# Substitutions in a nanobody designed against the toxin Doc

The target was Doc from Eubacteriales, the toxin of a bacterial toxin–antitoxin pair. The nanobody was modelled against a helical face and an adjoining loop that offered both exposed backbone and hydrophobic side chains.

Target sequence: MKYITVDYILKLHARLIRTTGGTSGVRDLEILESSVENSKATFCGQDLYPTIESKCANICFNIIKNHAFVDGNKRTGIYVMLVLLEYNDIKIRFSQNELVNFAIDIASSKIDQENVVNWIKSHEKGTF

Starting nanobody: QVQLVETGGGLVQPGGSLRLSCAASGFTFKRYFMGWARQVPGKGLEWVSYIDIGGNAYYQSSVKGRFTISRDNAKSTVYLQMNSLKPEDTAVYYCARAGYYGGSYSRRSSKEYWGQGTQVTVSS

Folding the sequences together gives this model.
């Protein structure tokens, strides 16, 4: 899987705050680094997140749940996921209403990480 | 030096309960996924459960609903509560620290580490 850098994520977050409002700043840089790195976890010699979709879902979930930023964790987590999917040639389609509802469901804990993976898979175009 | 020490194994009747503990040292415990695997006689090593740094728990289908993993970051300890034990749960249970591979954060890359194991025997 192709990854983006923590520096790129920091720049993405700053842009999101500038354009959509909120308080700037990183609450904990090590938590942000771990949020990306944890998608590479192995256990019993197996990749815990073996698919591109599961890795992207994990990173999104980690950024939102671990609160790496002062503000904008939900927006940043979702946009990082979308950038990573595109960078790895996973084409998804969704309406604006679907994306908003998805973001609300993650933030309110109505869906878990498995449901995030399933949401990605159900919105794929089915081609490389 | 990384050390993982399991305790709480033993002999128990079918339907009984055991609580395994794993004391960890030599690393920043709160930054690592922790988990349990088991070696069933005549079979390979299989994962049982793991818990992420945020406390989210994951279970093998054969133990879901019966086993509960938890962690106490202040004590650097991970637990496995095993309820409704069955003879097929008989195994050596190992505590493990997750590994992390091939990333831009190589100073945090690490291999898996394993404890010595504790025997759990479920028999009449």
């Amino acid at each position: 899987m192709k990854y983006i850098t923590v520096d790129y994520i920091l720049k993405l977050h700053a842009r999101l705050i500038r354009t959509t409002g909120g308080t700037s700043g990183v609450r904990d840089l090590e938590i942000l680094e771990s949020s990306v790195e944890n998608s590479k976890a192995t256990f019993c010699g197996q990749d815990l997140y073996p698919t591109i979709e599961s890795k992207c879902a994990n990173i999104c979930f980690n950024i939102i749940k671990n609160h790496a930023f002062v503000d904008g964790n939900k927006r940043t987590g979702i946009y990082v996921m979308l950038v990573l999917l595109e960078y790895n040639d996973i084409k998804i389609r969704f309406s604006q209403n679907e994306l908003v509802n998805f973001a609300i469901d993650i933030a309110s804990s109505k869906i878990d990480q498995e449901n995030v993976v399933n949401w990605i898979k159900s919105h794929e175009k089915g081609t490389f | 030096q990384v050390q993982l020490v399991e305790t709480g194994g033993g002999l128990v009747q079918p339907g009984g309960s055991l609580r395994l503990s794993c004391a960890a040292s030599g690393f920043t415990f709160k930054r690592y996924f922790m988990g349990w695997a088991r070696q069933v006689p005549g079979k390979g090593l299989e994962w049982v459960s793991y818990i992420d740094i945020g406390g989210n728990a994951y279970y093998q289908s054969s133990v879901k609903g019966r086993f509960t993993i938890s962690r106490d970051n202040a004590k650097s300890t991970v637990y496995l509560q095993m309820n409704s034990l069955k003879p097929e749960d008989t195994a050596v249970y190992y505590c493990a620290r997750a590994g992390y591979y091939g990333g831009s954060y190589s100073r945090r890359s690490s291999k898996e580490y394993w404890g010595q194991g504790t025997q759990v025997t479920v028999s009449s």

All structures and effects on binding described here were computed, not measured. Residues are numbered sequentially along each chain and belong to the nanobody unless marked as the target's. Each mutant was made from and compared with the working design, the best so far.

## Mutant 1

Changing arginine 31 to lysine, glycine 99 to proline and arginine 108 to lysine was predicted to destabilize the complex. Lys31 kept the salt bridge to target Glu30, and position 108 remained unengaged. In CDR3, Gly99 and Tyr101 had formed backbone hydrogen bonds with target Thr42 and Lys40; these were lost, and the nanobody shifted. Proline, rigid and lacking an amide hydrogen, probably disrupted this pairing.

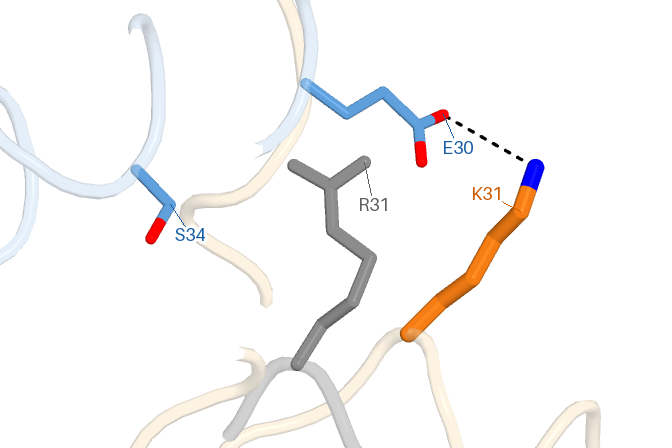
Arginine 31 (gray) to lysine (orange), with target Glu30 and Ser34 (blue). Dashes in these pictures mark polar contacts in a single prediction; the text follows the consensus of the predictions, so the two can differ.

## Mutant 2

Substituting asparagine 56 to phenylalanine, tyrosine 101 to isoleucine and serine 109 to histidine left the ranking essentially unchanged, so the starting design stayed. Phe56 in CDR2 settled against target Phe61 and Lys65, while position 109 stayed free. Ile101 lost hydrogen bonds to target Asp47 and Lys55 but kept the backbone pairing. Gains and losses may have cancelled.

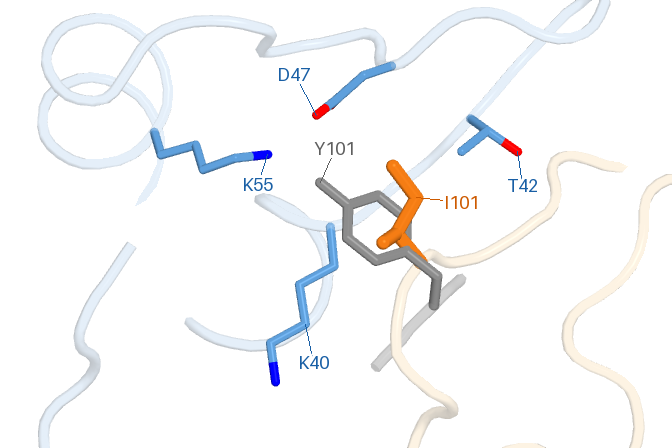
Tyrosine 101 to isoleucine, with target Lys40, Thr42, Asp47 and Lys55.

## Mutant 3

The combination of glycine 35 to valine, asparagine 56 to methionine and alanine 96 to phenylalanine ranked far lower. The nanobody could not be placed reliably, leaving its new contacts unknown. Gly35 and Ala96 had both lain beside target Phe43, so larger side chains may have crowded that ring.

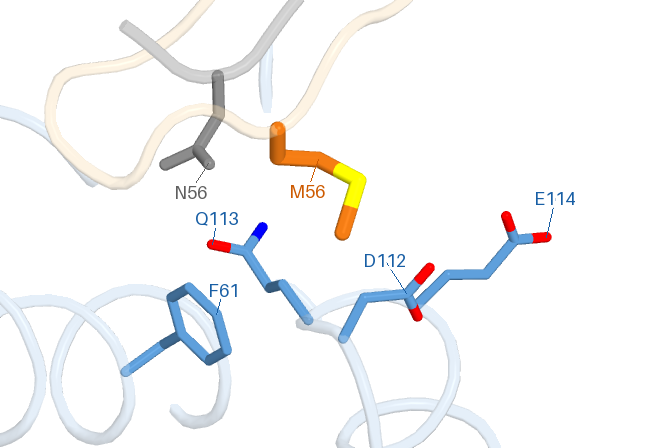
Asparagine 56 to methionine, with target Phe61 and Gln113.

## Mutant 4

With arginine 31 to asparagine and glycine 102 to tyrosine, the design ranked lower. Neutral Asn31 in CDR1 gave up the salt bridge to target Glu30. Tyr102 gained packing against target Glu30, Glu33 and Ser34, but neighbouring Tyr101 lost its hydrogen bonds, including the backbone pairing. The new packing apparently did not compensate.

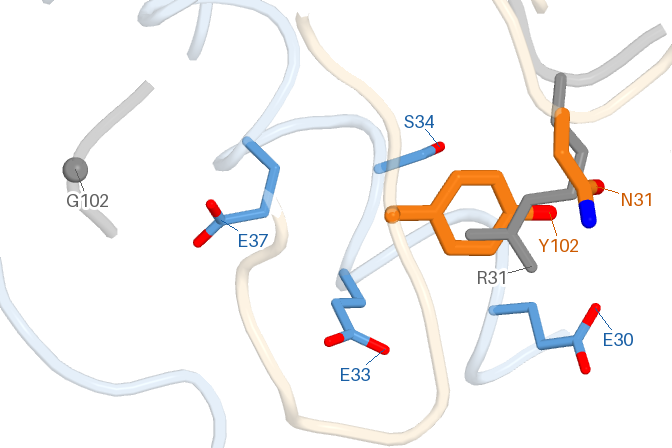
Arginine 31 to asparagine and glycine 102 to tyrosine, with target Glu30, Glu33 and Ser34.

## Mutant 5

Together, phenylalanine 33 to tyrosine, tyrosine 50 to valine and alanine 96 to tyrosine were predicted to destabilize the complex severely. No dependable binding geometry emerged. Phe33 and Tyr50 had both rested on target Leu48, but the feature shared with mutant 3 was an aromatic residue at 96, again suggesting little room beside target Phe43.

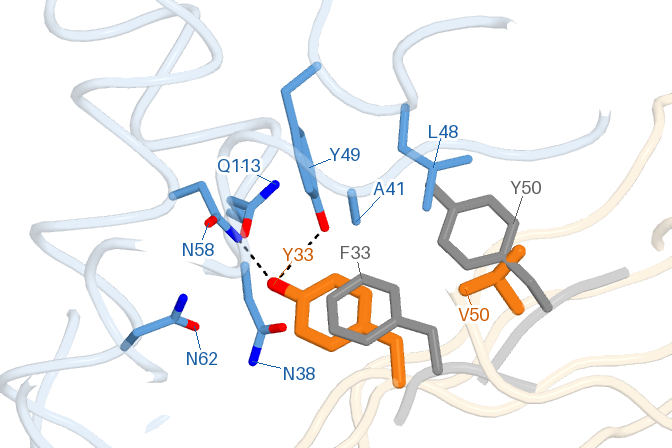
Phenylalanine 33 to tyrosine and tyrosine 50 to valine, with target Asn38, Leu48 and Tyr49.

## Mutant 6

The mutant carrying arginine 31 to alanine, tyrosine 100 to arginine and tyrosine 101 to serine ranked higher and became the working design. Ala31 exchanged the salt bridge for a backbone hydrogen bond to target Asn38, while Thr28 took over target Glu30 and Lys30 paired with target Asp28.

Tyr100 had leaned on target Asn38 and Ala41; Arg100 hydrogen-bonded to the former and lay against target Glu37, whose negative charge may suit it. Ser101 kept its backbone pairing with target Lys40 and bonded to that backbone through its hydroxyl too.

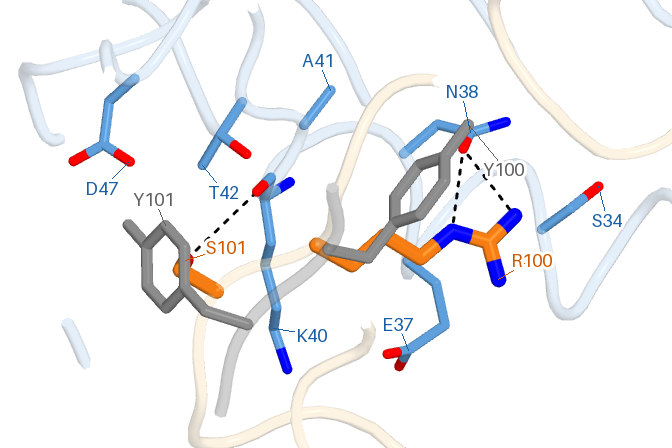
Tyrosine 100 to arginine and tyrosine 101 to serine, with target Glu37, Asn38 and Lys40.

## Mutant 7

Changing glycine 54 to asparagine, arginine 100 to tyrosine and serine 101 to glycine lowered the ranking. Asn54 reached target Phe61 and Lys65, and Tyr100 retained contact with target Glu37 and Asn38. The cost may have come from losing arginine's charge or serine's hydroxyl bond.

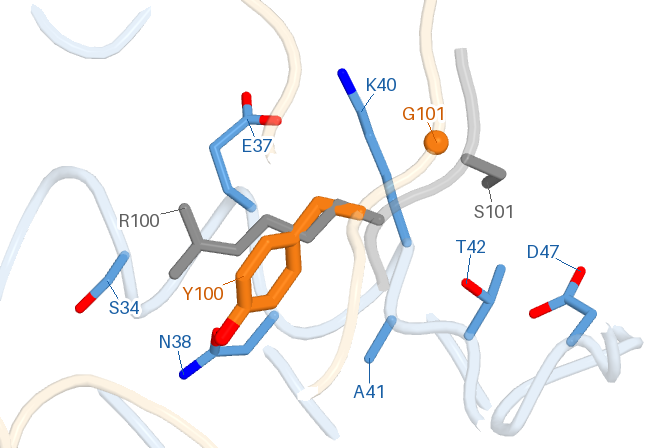
Arginine 100 to tyrosine and serine 101 to glycine, with target Glu37, Asn38 and Lys40.

## Mutant 8

The substitutions lysine 30 to arginine, glycine 54 to asparagine and glycine 103 to asparagine were predicted to stabilize the complex and were carried forward. The broad guanidinium group of Arg30 bridged to target Glu30 as well as Asp28. Asn54 hydrogen-bonded to target Asn66, which glycine had only grazed. Asn103 traded a backbone bond to target Lys40 for packing against target Tyr3, and Tyr105 met target Lys2.

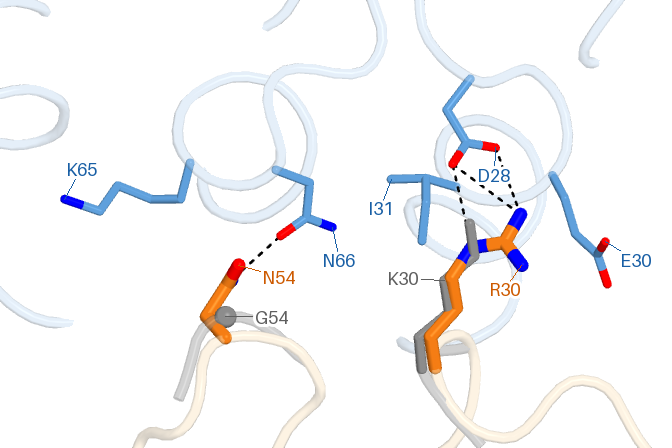
Lysine 30 to arginine and glycine 54 to asparagine, with target Asp28, Glu30 and Asn66.

## Mutant 9

A far lower rank followed arginine 100 to tyrosine, serine 101 to glycine and asparagine 103 to glycine. As in mutant 7, the charge and hydroxyl bond disappeared, and now CDR3 also released target Lys2 and Tyr3. New contacts from Asn54 and Arg108 did not make up the difference.

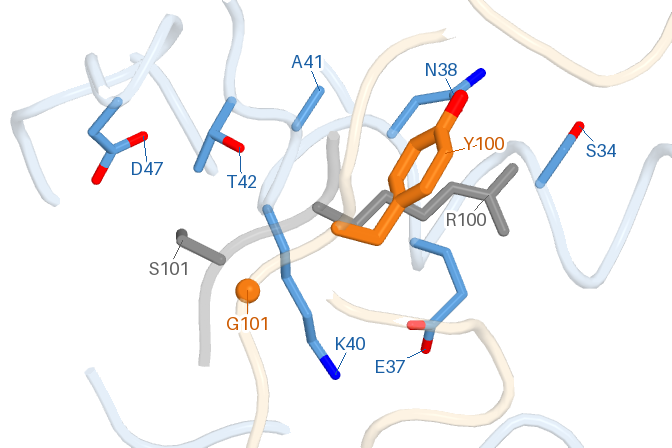
Arginine 100 to tyrosine and serine 101 to glycine, with target Glu37, Lys40 and Ala41.

## Mutant 10

Pairing arginine 100 to tyrosine with asparagine 103 to glycine was predicted to destabilize the complex greatly. Position 100 moved from target Glu37 and Asn38 to target Lys40 and Ala41, and the contacts with the target's N-terminus vanished again. Ser101 was intact, so a large drop did not require its removal.

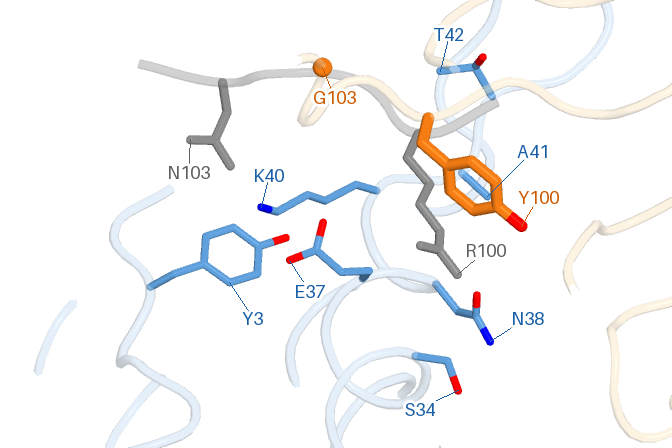
Arginine 100 to tyrosine and asparagine 103 to glycine, with target Tyr3, Glu37 and Lys40.

## Mutant 11

With serine 101 to tryptophan, tyrosine 105 to tryptophan and serine 106 to glutamate, the nanobody ranked lower. Trp101 preserved the backbone pairing and reached target Thr42 and Asp47, but lacked serine's hydroxyl bond. Neither Trp105 nor Glu106 held the target, and Asn103 left target Tyr3. These losses seemingly outweighed a new salt bridge from Arg107 to target Glu33.

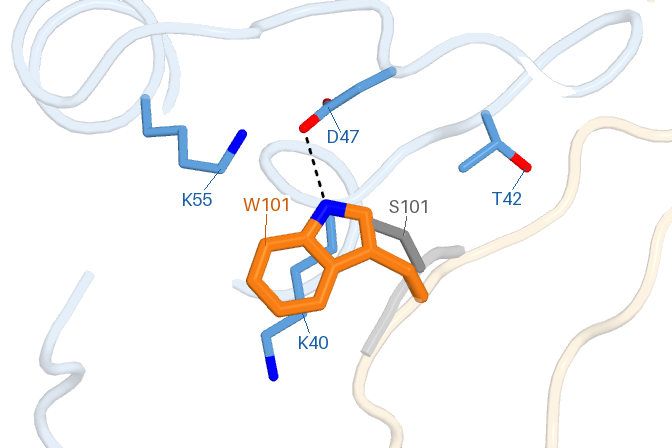
Serine 101 to tryptophan, with target Lys40, Thr42 and Asp47.

## Mutant 12

Substituting arginine 30 to glycine and tyrosine 50 to valine lowered the rank sharply. Val50 still contacted target Phe43 and Leu48, whereas Gly30 forfeited the salt bridges to target Asp28 and Glu30. Charge loss was a plausible cause, although CDR3 also lost packing against target Lys2, Tyr3 and Cys44.

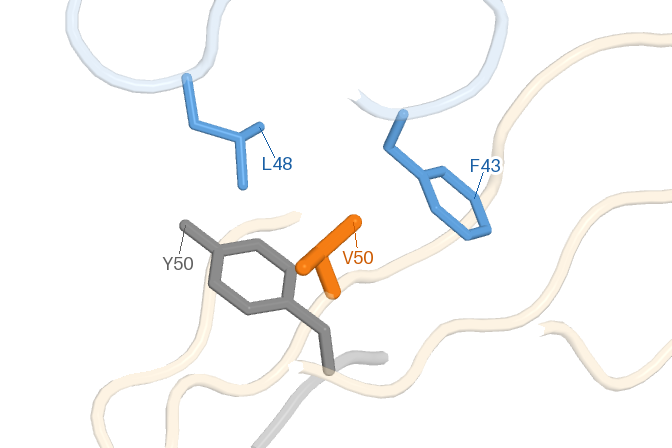
Tyrosine 50 to valine, with target Phe43 and Leu48.

## Mutant 13

Combining arginine 30 to lysine, glycine 99 to serine and arginine 100 to tyrosine was predicted to destabilize the complex strongly. Ser99 kept the backbone pairing with target Thr42 and added a side-chain bond. However, Lys30 made no lasting contact despite its charge, positions 31 and 100 lost hydrogen bonds to target Asn38, and CDR3 left the target's N-terminus.

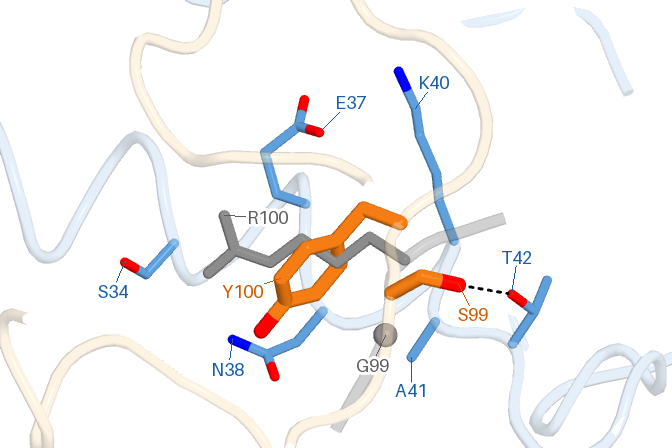
Glycine 99 to serine and arginine 100 to tyrosine, with target Glu37, Asn38 and Thr42.

## Mutant 14

The mutant with asparagine 54 to glutamine, asparagine 103 to leucine and glutamate 112 to aspartate ranked lower. Glu112 in CDR3 had hydrogen-bonded along the target loop from Thr42 to Gly45; aspartate, probably too short, bonded only to the backbone of target Cys44. Leu103 also lost target Tyr3, although Gln54 added target Phe61 and Asn62.

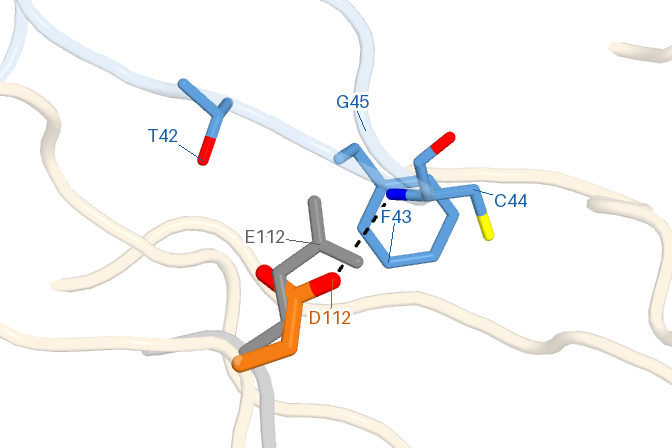
Glutamate 112 to aspartate, with target Thr42, Phe43, Cys44 and Gly45.

## Mutant 15

Changing phenylalanine 33 to serine and glycine 99 to proline gave a far lower rank. Ser33 replaced packing against target Asn38, Ala41, Leu48 and Tyr49 with a hydrogen bond to target Asn38. As in mutant 1, the nanobody shifted and the backbone pairing at 99 and 101 broke, again pointing to proline.

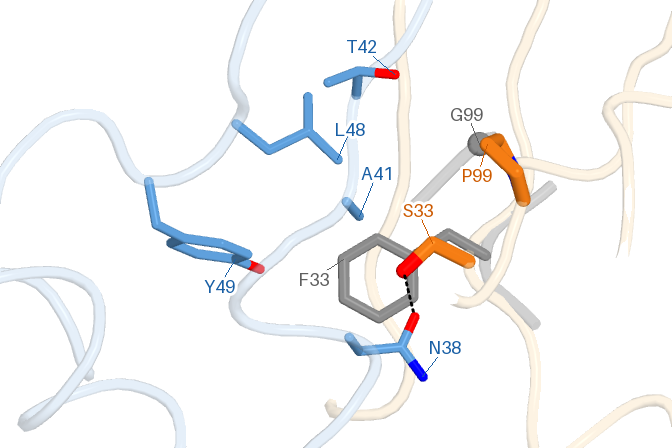
Phenylalanine 33 to serine and glycine 99 to proline, with target Asn38, Thr42 and Leu48.

## Mutant 16

Together, phenylalanine 33 to valine and glycine 102 to arginine were predicted to stabilize the complex and were kept. Both new side chains only brushed the target, Arg30 lost its bridge to target Glu30, and Arg100 lost its bond to target Asn38. Meanwhile, Ile53 gained packing against target Asn38 and Asn62, and Asn54 against target Phe61. The smaller valine may have let CDR2 approach, but the contacts did not clearly explain the gain.

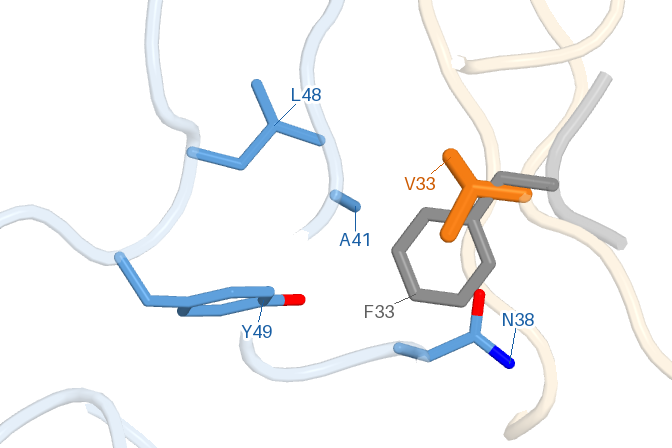
Phenylalanine 33 to valine, with target Asn38, Ala41, Leu48 and Tyr49.

## The resulting design

Mutant 16 was the best overall and ranked far higher than the start, with a confidently predicted interface. It had acquired Arg30, Ala31, Val33, Asn54, Arg100, Ser101, Arg102 and Asn103.

Final sequence: QVQLVETGGGLVQPGGSLRLSCAASGFTFRAYVMGWARQVPGKGLEWVSYIDINGNAYYQSSVKGRFTISRDNAKSTVYLQMNSLKPEDTAVYYCARAGRSRNSYSRRSSKEYWGQGTQVTVSS

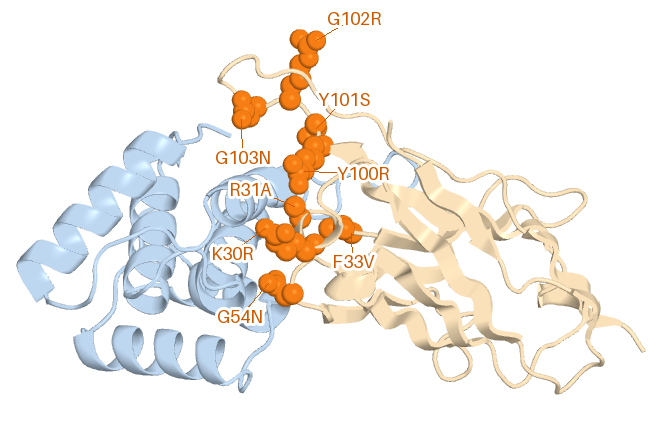
The final complex, with the target pale blue, the nanobody pale orange and substituted side chains as orange spheres.

Because no substitution was tested alone, preferences at individual positions remain inferences. The predictions favored backbone pairing from positions 99 and 101 to target Thr42 and Lys40, with a long glutamate at 112 reaching the target's loop. Trp47, Tyr50 and a small Ala96 surrounded target Phe43, and Trp114 met target Cys44.

Around this core, they favored arginines at 30 and 100 near target Asp28 and Glu37, alanine at 31, serine at 101, and an amide at 54 facing target Asn62 and Asn66. They also favored Asn103 and Tyr105 against the target's N-terminus, and needed no aromatic ring at 33. They disfavored mutants with proline at 99, aromatic bulk at 96, a shortened acid at 112, glycine at 30, or tyrosine restored at 100.